A tyrosine on one of the target's helices lay near the middle of the binding site, its ring offering both a flat surface and a hydroxyl for hydrogen bonding. The target was the RNA polymerase sigma-24 subunit (ECF subfamily) from Chitinophagaceae, possibly just one domain of it.

Target sequence: MSSLHTFDDSHLLSLLENSNANAFDVLYNRYWDRVLSLAYRKTGDLMEAENIVQDVFVSLWKRRKSLKITSDFSNYLFISVKYRTLKFLAKKASARSISLDLASDLLDNSTQEYLEFEEIRERLEILVDKLPEMGRLVYKMKSEDKSYKEIAAELNISEKAVDAHLLRARRKLRVELGSFLGCFFL

The starting design was a 70-residue minibinder: DESAIEFVQEPIDILKEVLEFFQKDLESGEGLSEKDKEKIKKLIEKTKEHIELLEAEKEKLEAKEAAKAQ

The binder's first helix ran past that tyrosine, the target's Y83, while its second lay along the target's L100 to D108. All structures and binding changes here were predicted by computer, not observed. Each candidate was made from the incumbent, the best design so far, and compared with it.

## Candidate 1: position 50

Changing H to V at position 50 gave what was expected to be a weaker binder. H50, on the second helix, had rested against the target's L107, but with valine no reliable pose emerged. The short side chain may have lacked histidine's reach or polarity. The starting design stayed.

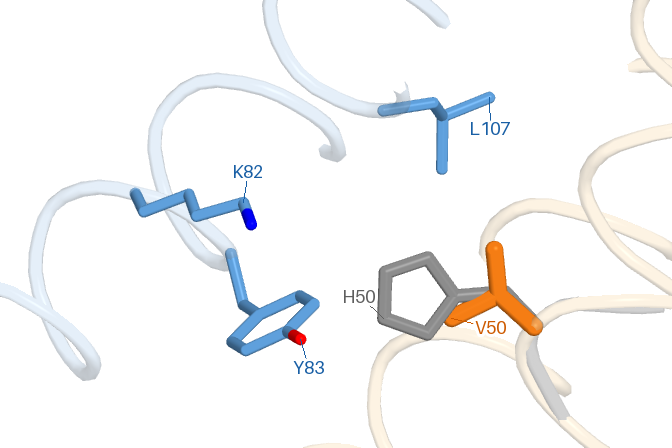
H to V at position 50, overlaid on the earlier pose near K82, Y83 and L107, with the old side chain gray, the new one orange and target residues blue. Only one of the repeated predictions is pictured each time, with dashes for its possible hydrogen bonds; the description keeps to bonds found in a majority of the models.

## Candidate 2: position 50

With H to I at position 50, a weaker binder was again expected, and the change was dropped. This complex could not be placed confidently either. Both replacements were nonpolar and branched near the backbone, suggesting that greasiness alone was no substitute for histidine's flat, polar ring beside the target's L107.

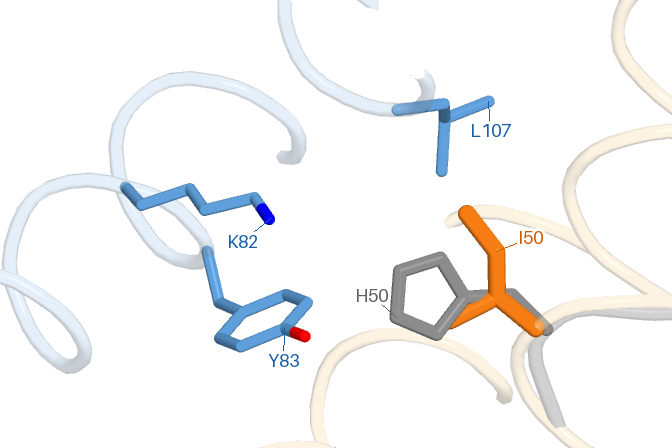
H to I at position 50, overlaid on the earlier pose near the target's K82, Y83 and L107.

## Candidate 3: positions 3 and 53

S to G at position 3 and L to E at position 53 produced an expected stronger binder, which became the incumbent. S3, near the start of the first helix, had made no lasting contact, whereas G3 brushed the target's S66, L67 and K68. Position 53 had no stable target contact before or after. Glycine may have allowed a closer approach, but neither change was tested alone.

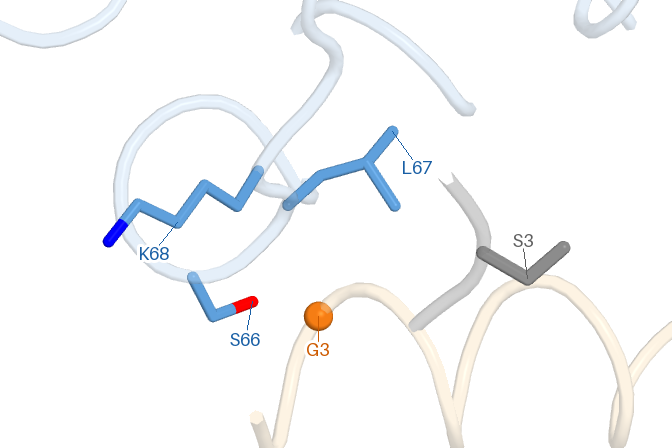
S to G at position 3 beside the target's S66, L67 and K68, with the old binder overlaid on the new pose.

## Candidate 4: position 14

I to N at position 14 left expected binding about the same, so isoleucine stayed. I14, on the first helix, had leaned on the target's Y83 and K87. Asparagine hydrogen-bonded to K87 instead, and the binder's E17 gained packing against that lysine. Polar contact apparently made up for lost hydrophobic contact.

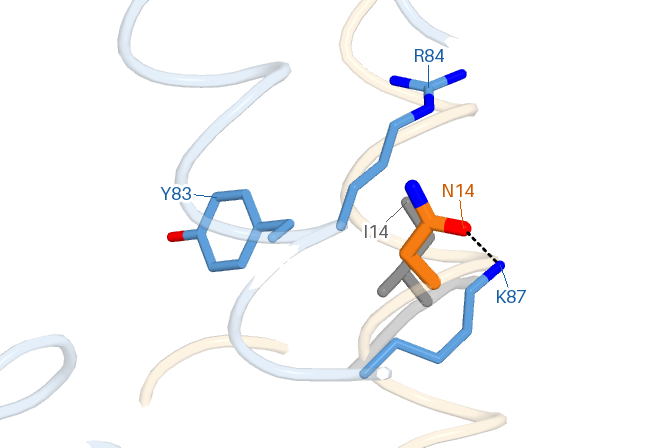
I to N at position 14 with the target's Y83, R84 and K87.

## Candidate 5: position 54

After L to D at position 54, the design was expected to be neither stronger nor weaker, and it was set aside. Both side chains, on the second helix, only grazed the target's Y83, so there was probably little to lose. Elsewhere, the binder's E6 lost its salt bridge to the target's R63 at no evident cost.

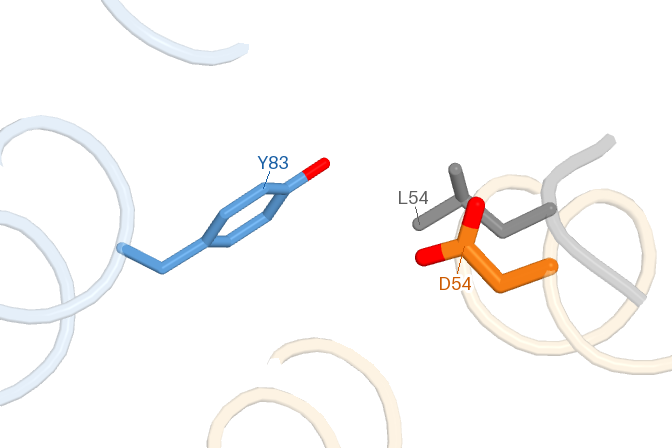
L to D at position 54 beside the target's Y83.

## Candidate 6: positions 25, 32 and 43

D to S at position 25, L to F at position 32 and L to A at position 43 together made little difference to expected binding. None was kept. S25 still touched the target's S94 but lacked aspartate's hydrogen bond to its backbone, while F32, in the binder's loop, pressed on S94 more fully than leucine had. L43 had covered the target's L100, A103 and S104; alanine merely skimmed S104 and L107. Gains and losses may have cancelled.

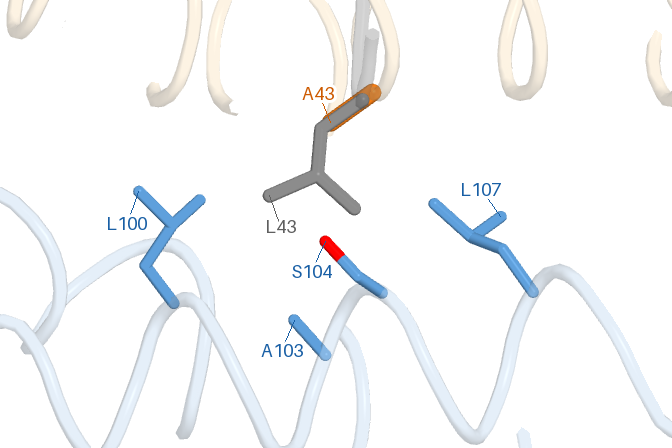
L to A at position 43 with the target's L100, A103, S104 and L107.

## Candidate 7: position 6

E to K at position 6 was expected to make a far weaker binder and was rejected. E6, on the first helix, had formed a salt bridge with the target's R63 and a hydrogen bond with S66. The lysine variant had no dependable pose. Since candidate 5 had tolerated losing that bridge, placing a positive charge beside arginine was the likelier problem.

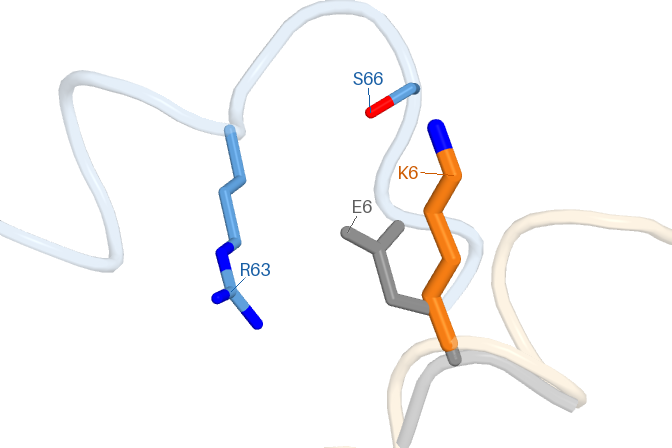
E to K at position 6 near the target's R63 and S66.

## Candidate 8: position 15

For L to M at position 15, an equally strong binder was roughly what was expected, and the incumbent held. Methionine kept leucine's contact between the first helix and the target's Y83, and also reached L86. The binder's H50 traded a hydrogen bond to the target's L107 backbone for one to Y83. Either flexible hydrophobic side chain seemed adequate.

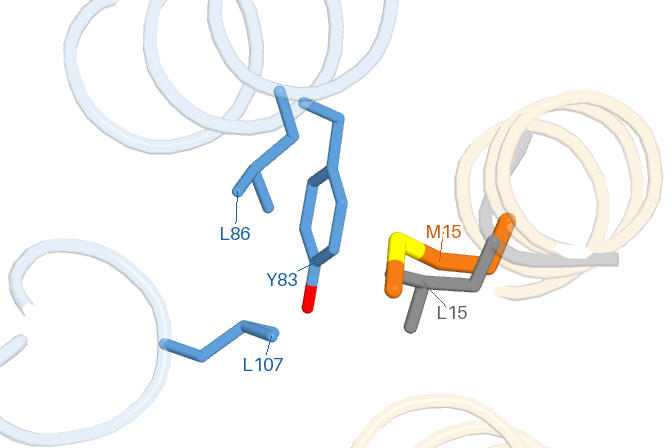
L to M at position 15 with the target's Y83, L86 and L107.

## Candidate 9: positions 14, 43 and 46

Combining I to T at position 14, L to F at position 43 and K to V at position 46 yielded a much weaker expected binder, which was discarded. No trustworthy pose was found. Threonine offered less surface for the target's Y83 and K87, phenylalanine may have crowded its L100 patch, and valine could not reproduce K46's salt bridge to its D108. The blame could not be divided.

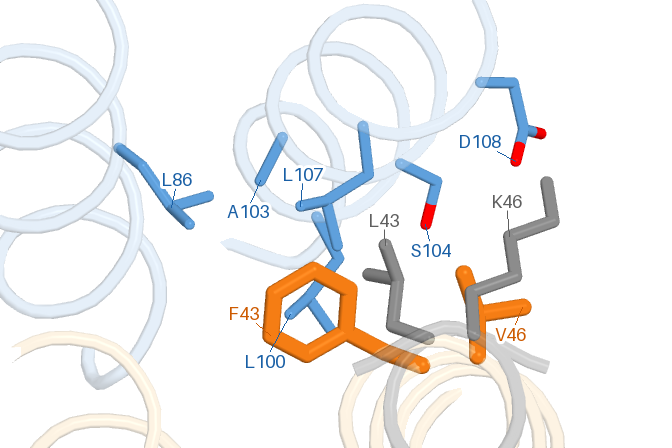
L to F at position 43 and K to V at position 46 near the target's L100, A103, S104, L107 and D108.

## Candidate 10: positions 7 and 18

F to Y at position 7 with V to Y at position 18 was expected to be far weaker, and both were dropped. On the first helix, F7 had lain against the target's Y76 and I79, and V18 against L86, K87 and A90. The new pose was uncertain. A large ring in valine's space could have forced the helices apart, though the added hydroxyl at position 7 might also have hurt.

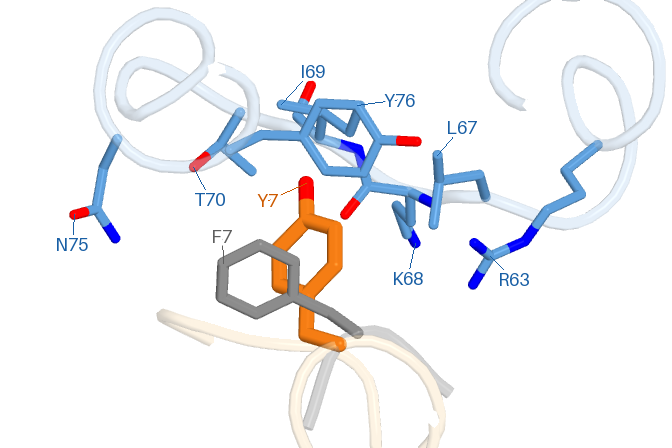
F to Y at position 7, overlaid on the earlier pose near the target's R63, L67, I69 and Y76.

## Candidate 11: position 54

L to F at position 54 was expected to give a stronger binder, and this became the incumbent. Where leucine and aspartate had scarcely reached the target's Y83, phenylalanine packed against it. The binder's H50 also gained a hydrogen bond to that tyrosine. The larger aromatic side chain probably filled space the others had left open.

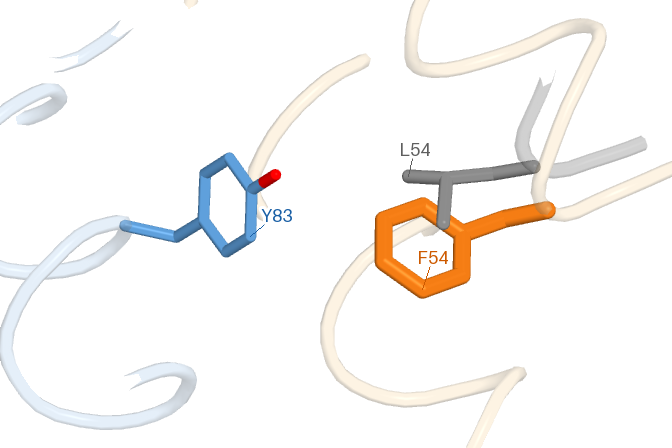
L to F at position 54 beside the target's Y83.

## Candidate 12: position 18

A stronger binder was expected from V to A at position 18, which was carried forward. Alanine retained valine's contacts with the target's L86 and K87. Meanwhile the binder's F7 gained the target's L67 and I69, and its F21 gained K87. Trimming the side chain plausibly let the whole helix settle closer, consistent with crowding by tyrosine in candidate 10.

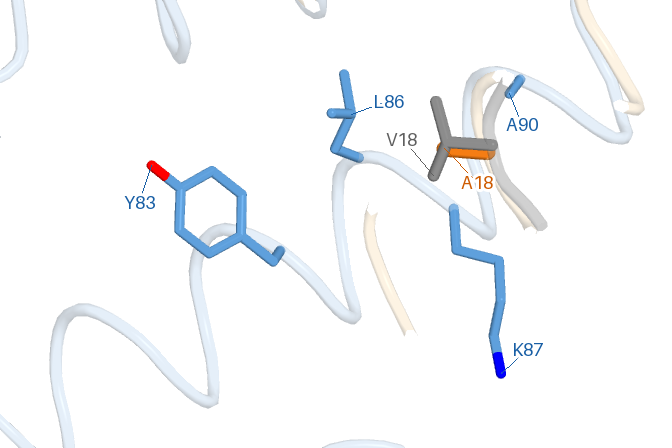
V to A at position 18 with the target's Y83, L86, K87 and A90.

## Candidate 13: position 14

Tried on the new incumbent, I to N at position 14 left expected binding essentially level and was not adopted. Isoleucine had contacted the target's Y83 and R84; asparagine kept Y83 and hydrogen-bonded to K87. The binder's E10 lost hydrogen bonds to the target's S59 and Y76. Once more, the exchange looked even.

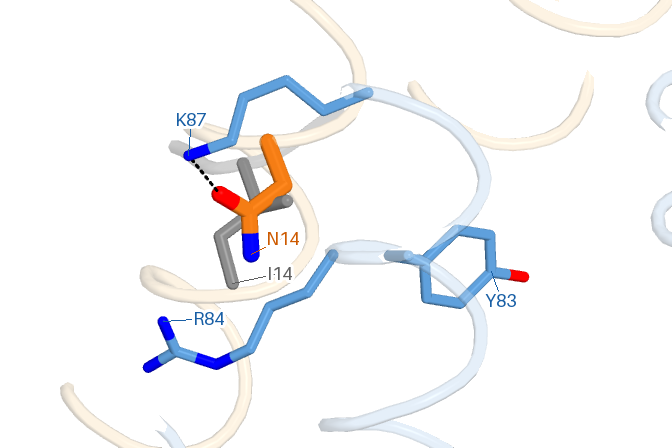
I to N at position 14 among the target's Y83, R84 and K87.

## Candidate 14: position 46

With K to E at position 46, the design was expected to be a much weaker binder, so lysine remained. From the second helix, K46 had hydrogen-bonded to the target's S104, lain against L107 and paired with D108. Glutamate put a negative charge next to that aspartate, probably turning attraction into repulsion. Farther away, the binder's F7 and F54 also lost some packing.

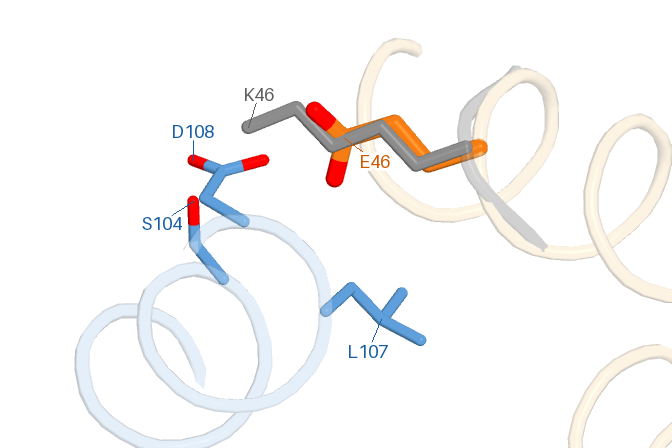
K to E at position 46 with the target's S104, L107 and D108.

## Candidate 15: position 25

D to L at position 25 resulted in an expected weaker binder and was rejected. Leucine, late in the first helix, touched the target's A93 and S94 but could not make aspartate's hydrogen bond to the S94 backbone. Serine had also lacked that bond in candidate 6, alongside other changes, so leucine's bulk or greasiness may have mattered too.

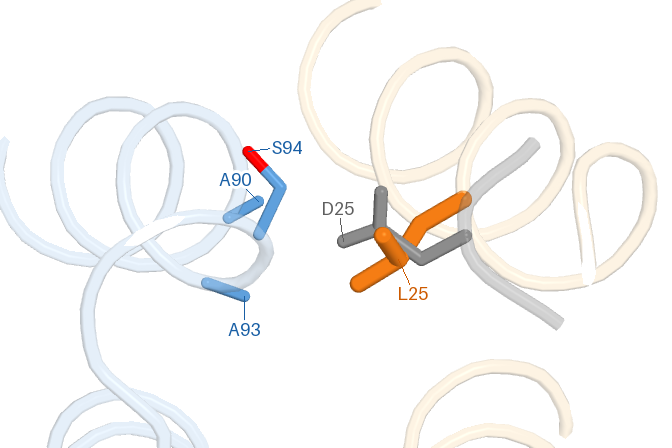
D to L at position 25 near the target's A90, A93 and S94.

## Candidate 16: positions 7, 11 and 60

F to W at position 7, P to Q at position 11 and K to R at position 60 made a new incumbent, expected to be a stronger binder. W7 kept the target's Y76, exchanged L67 and I69 for I79, and hydrogen-bonded to S80, as phenylalanine could not. Q11 kept proline's contact with the target's Y83, lost I79, and may have made the helix more regular. Position 60 remained without a steady contact. The binder's G3 gained a backbone hydrogen bond with the target's S66, while E6, E10 and K46 lost hydrogen bonds. No single change could be credited.

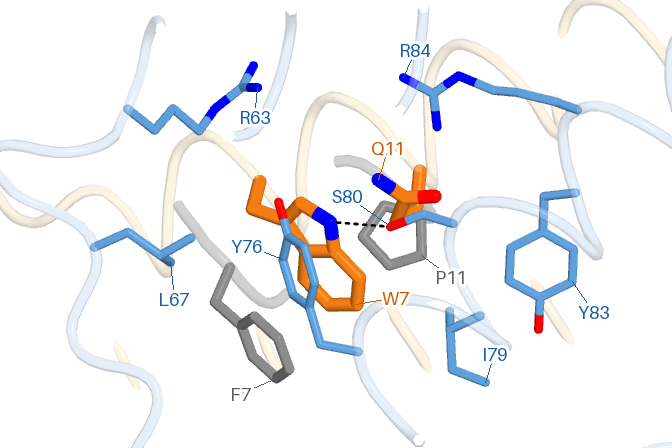
F to W at position 7 and P to Q at position 11 with the target's Y76, I79, S80 and Y83.

## Candidate 17: positions 3 and 14

G to A at position 3 plus I to A at position 14 was expected to be a far weaker binder, and neither was retained. A3 touched the target's S66 and L67 but lost glycine's hydrogen bonding to S66. A14 kept the target's Y83 while losing R84 and K87, without the polar compensation asparagine had offered. Either change, or both, could have been responsible.

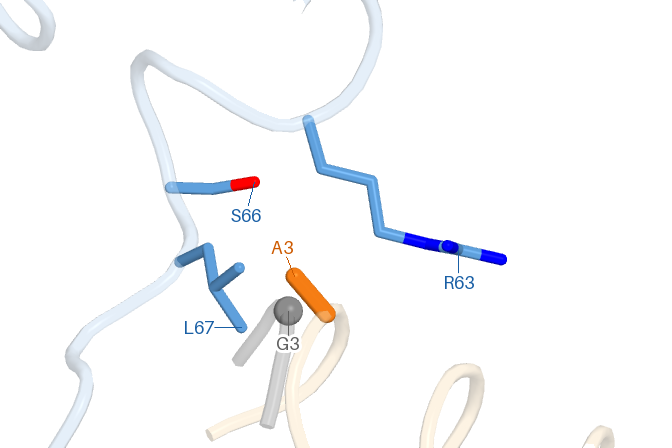
G to A at position 3 near the target's R63, S66 and L67.

## Candidate 18: position 10

From E to D at position 10 came a much weaker expected binder, leaving the incumbent in place. E10, on the first helix, had bridged the target's R63 and R84 and hydrogen-bonded to S59. Aspartate kept only R63. The charge was identical, so the shorter reach was the probable cause.

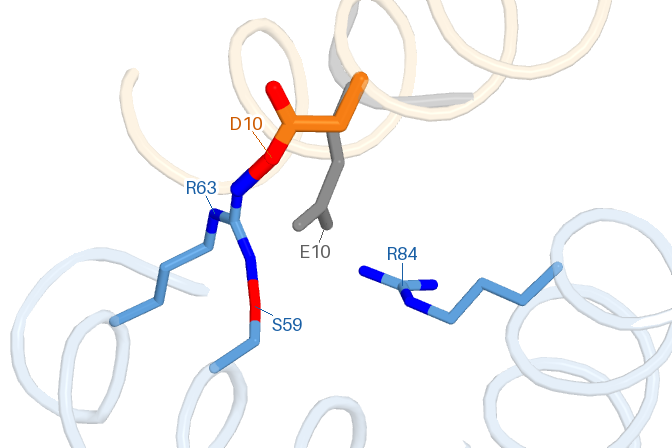
E to D at position 10 with the target's S59, R63 and R84.

## What the predictions favored

Candidate 16 was the best design, with a confidently modelled interface, and was expected to be a far stronger binder than the start. It carried the new residues G3, W7, Q11, A18, E53, F54 and R60.

Final sequence: DEGAIEWVQEQIDILKEALEFFQKDLESGEGLSEKDKEKIKKLIEKTKEHIEEFEAEKERLEAKEAAKAQ

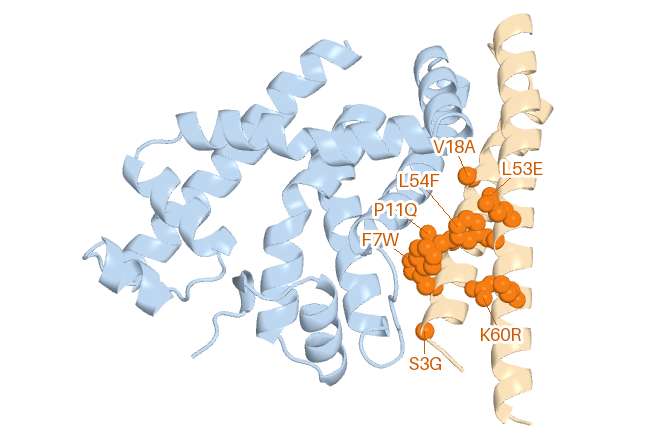
The final complex, with the target pale blue, the binder pale orange and side chains that differ from the start as orange spheres.

The predictions favored surrounding the target's Y83 with an aromatic ring at binder position 54, histidine at 50, leucine or methionine at 15, and isoleucine or asparagine at 14. Alanine suited position 18, against the target's L86 and K87. Glycine at 3 and tryptophan at 7 fitted beside the target's S66 and Y76, although both arrived with other changes. The binder's F21 and F22 covered the target's A90, and its I40 and L43 covered L100, but none was tested alone.

Among polar contacts, the predictions favored glutamate at position 10, long enough to span the target's R63 and R84, lysine at 46 facing its D108, and aspartate at 25 beside its S94. They disfavored charge reversal at 6 or 46, shortening at 10, leucine at 25, branched hydrophobic side chains at 50 and, less certainly, bulk at 18.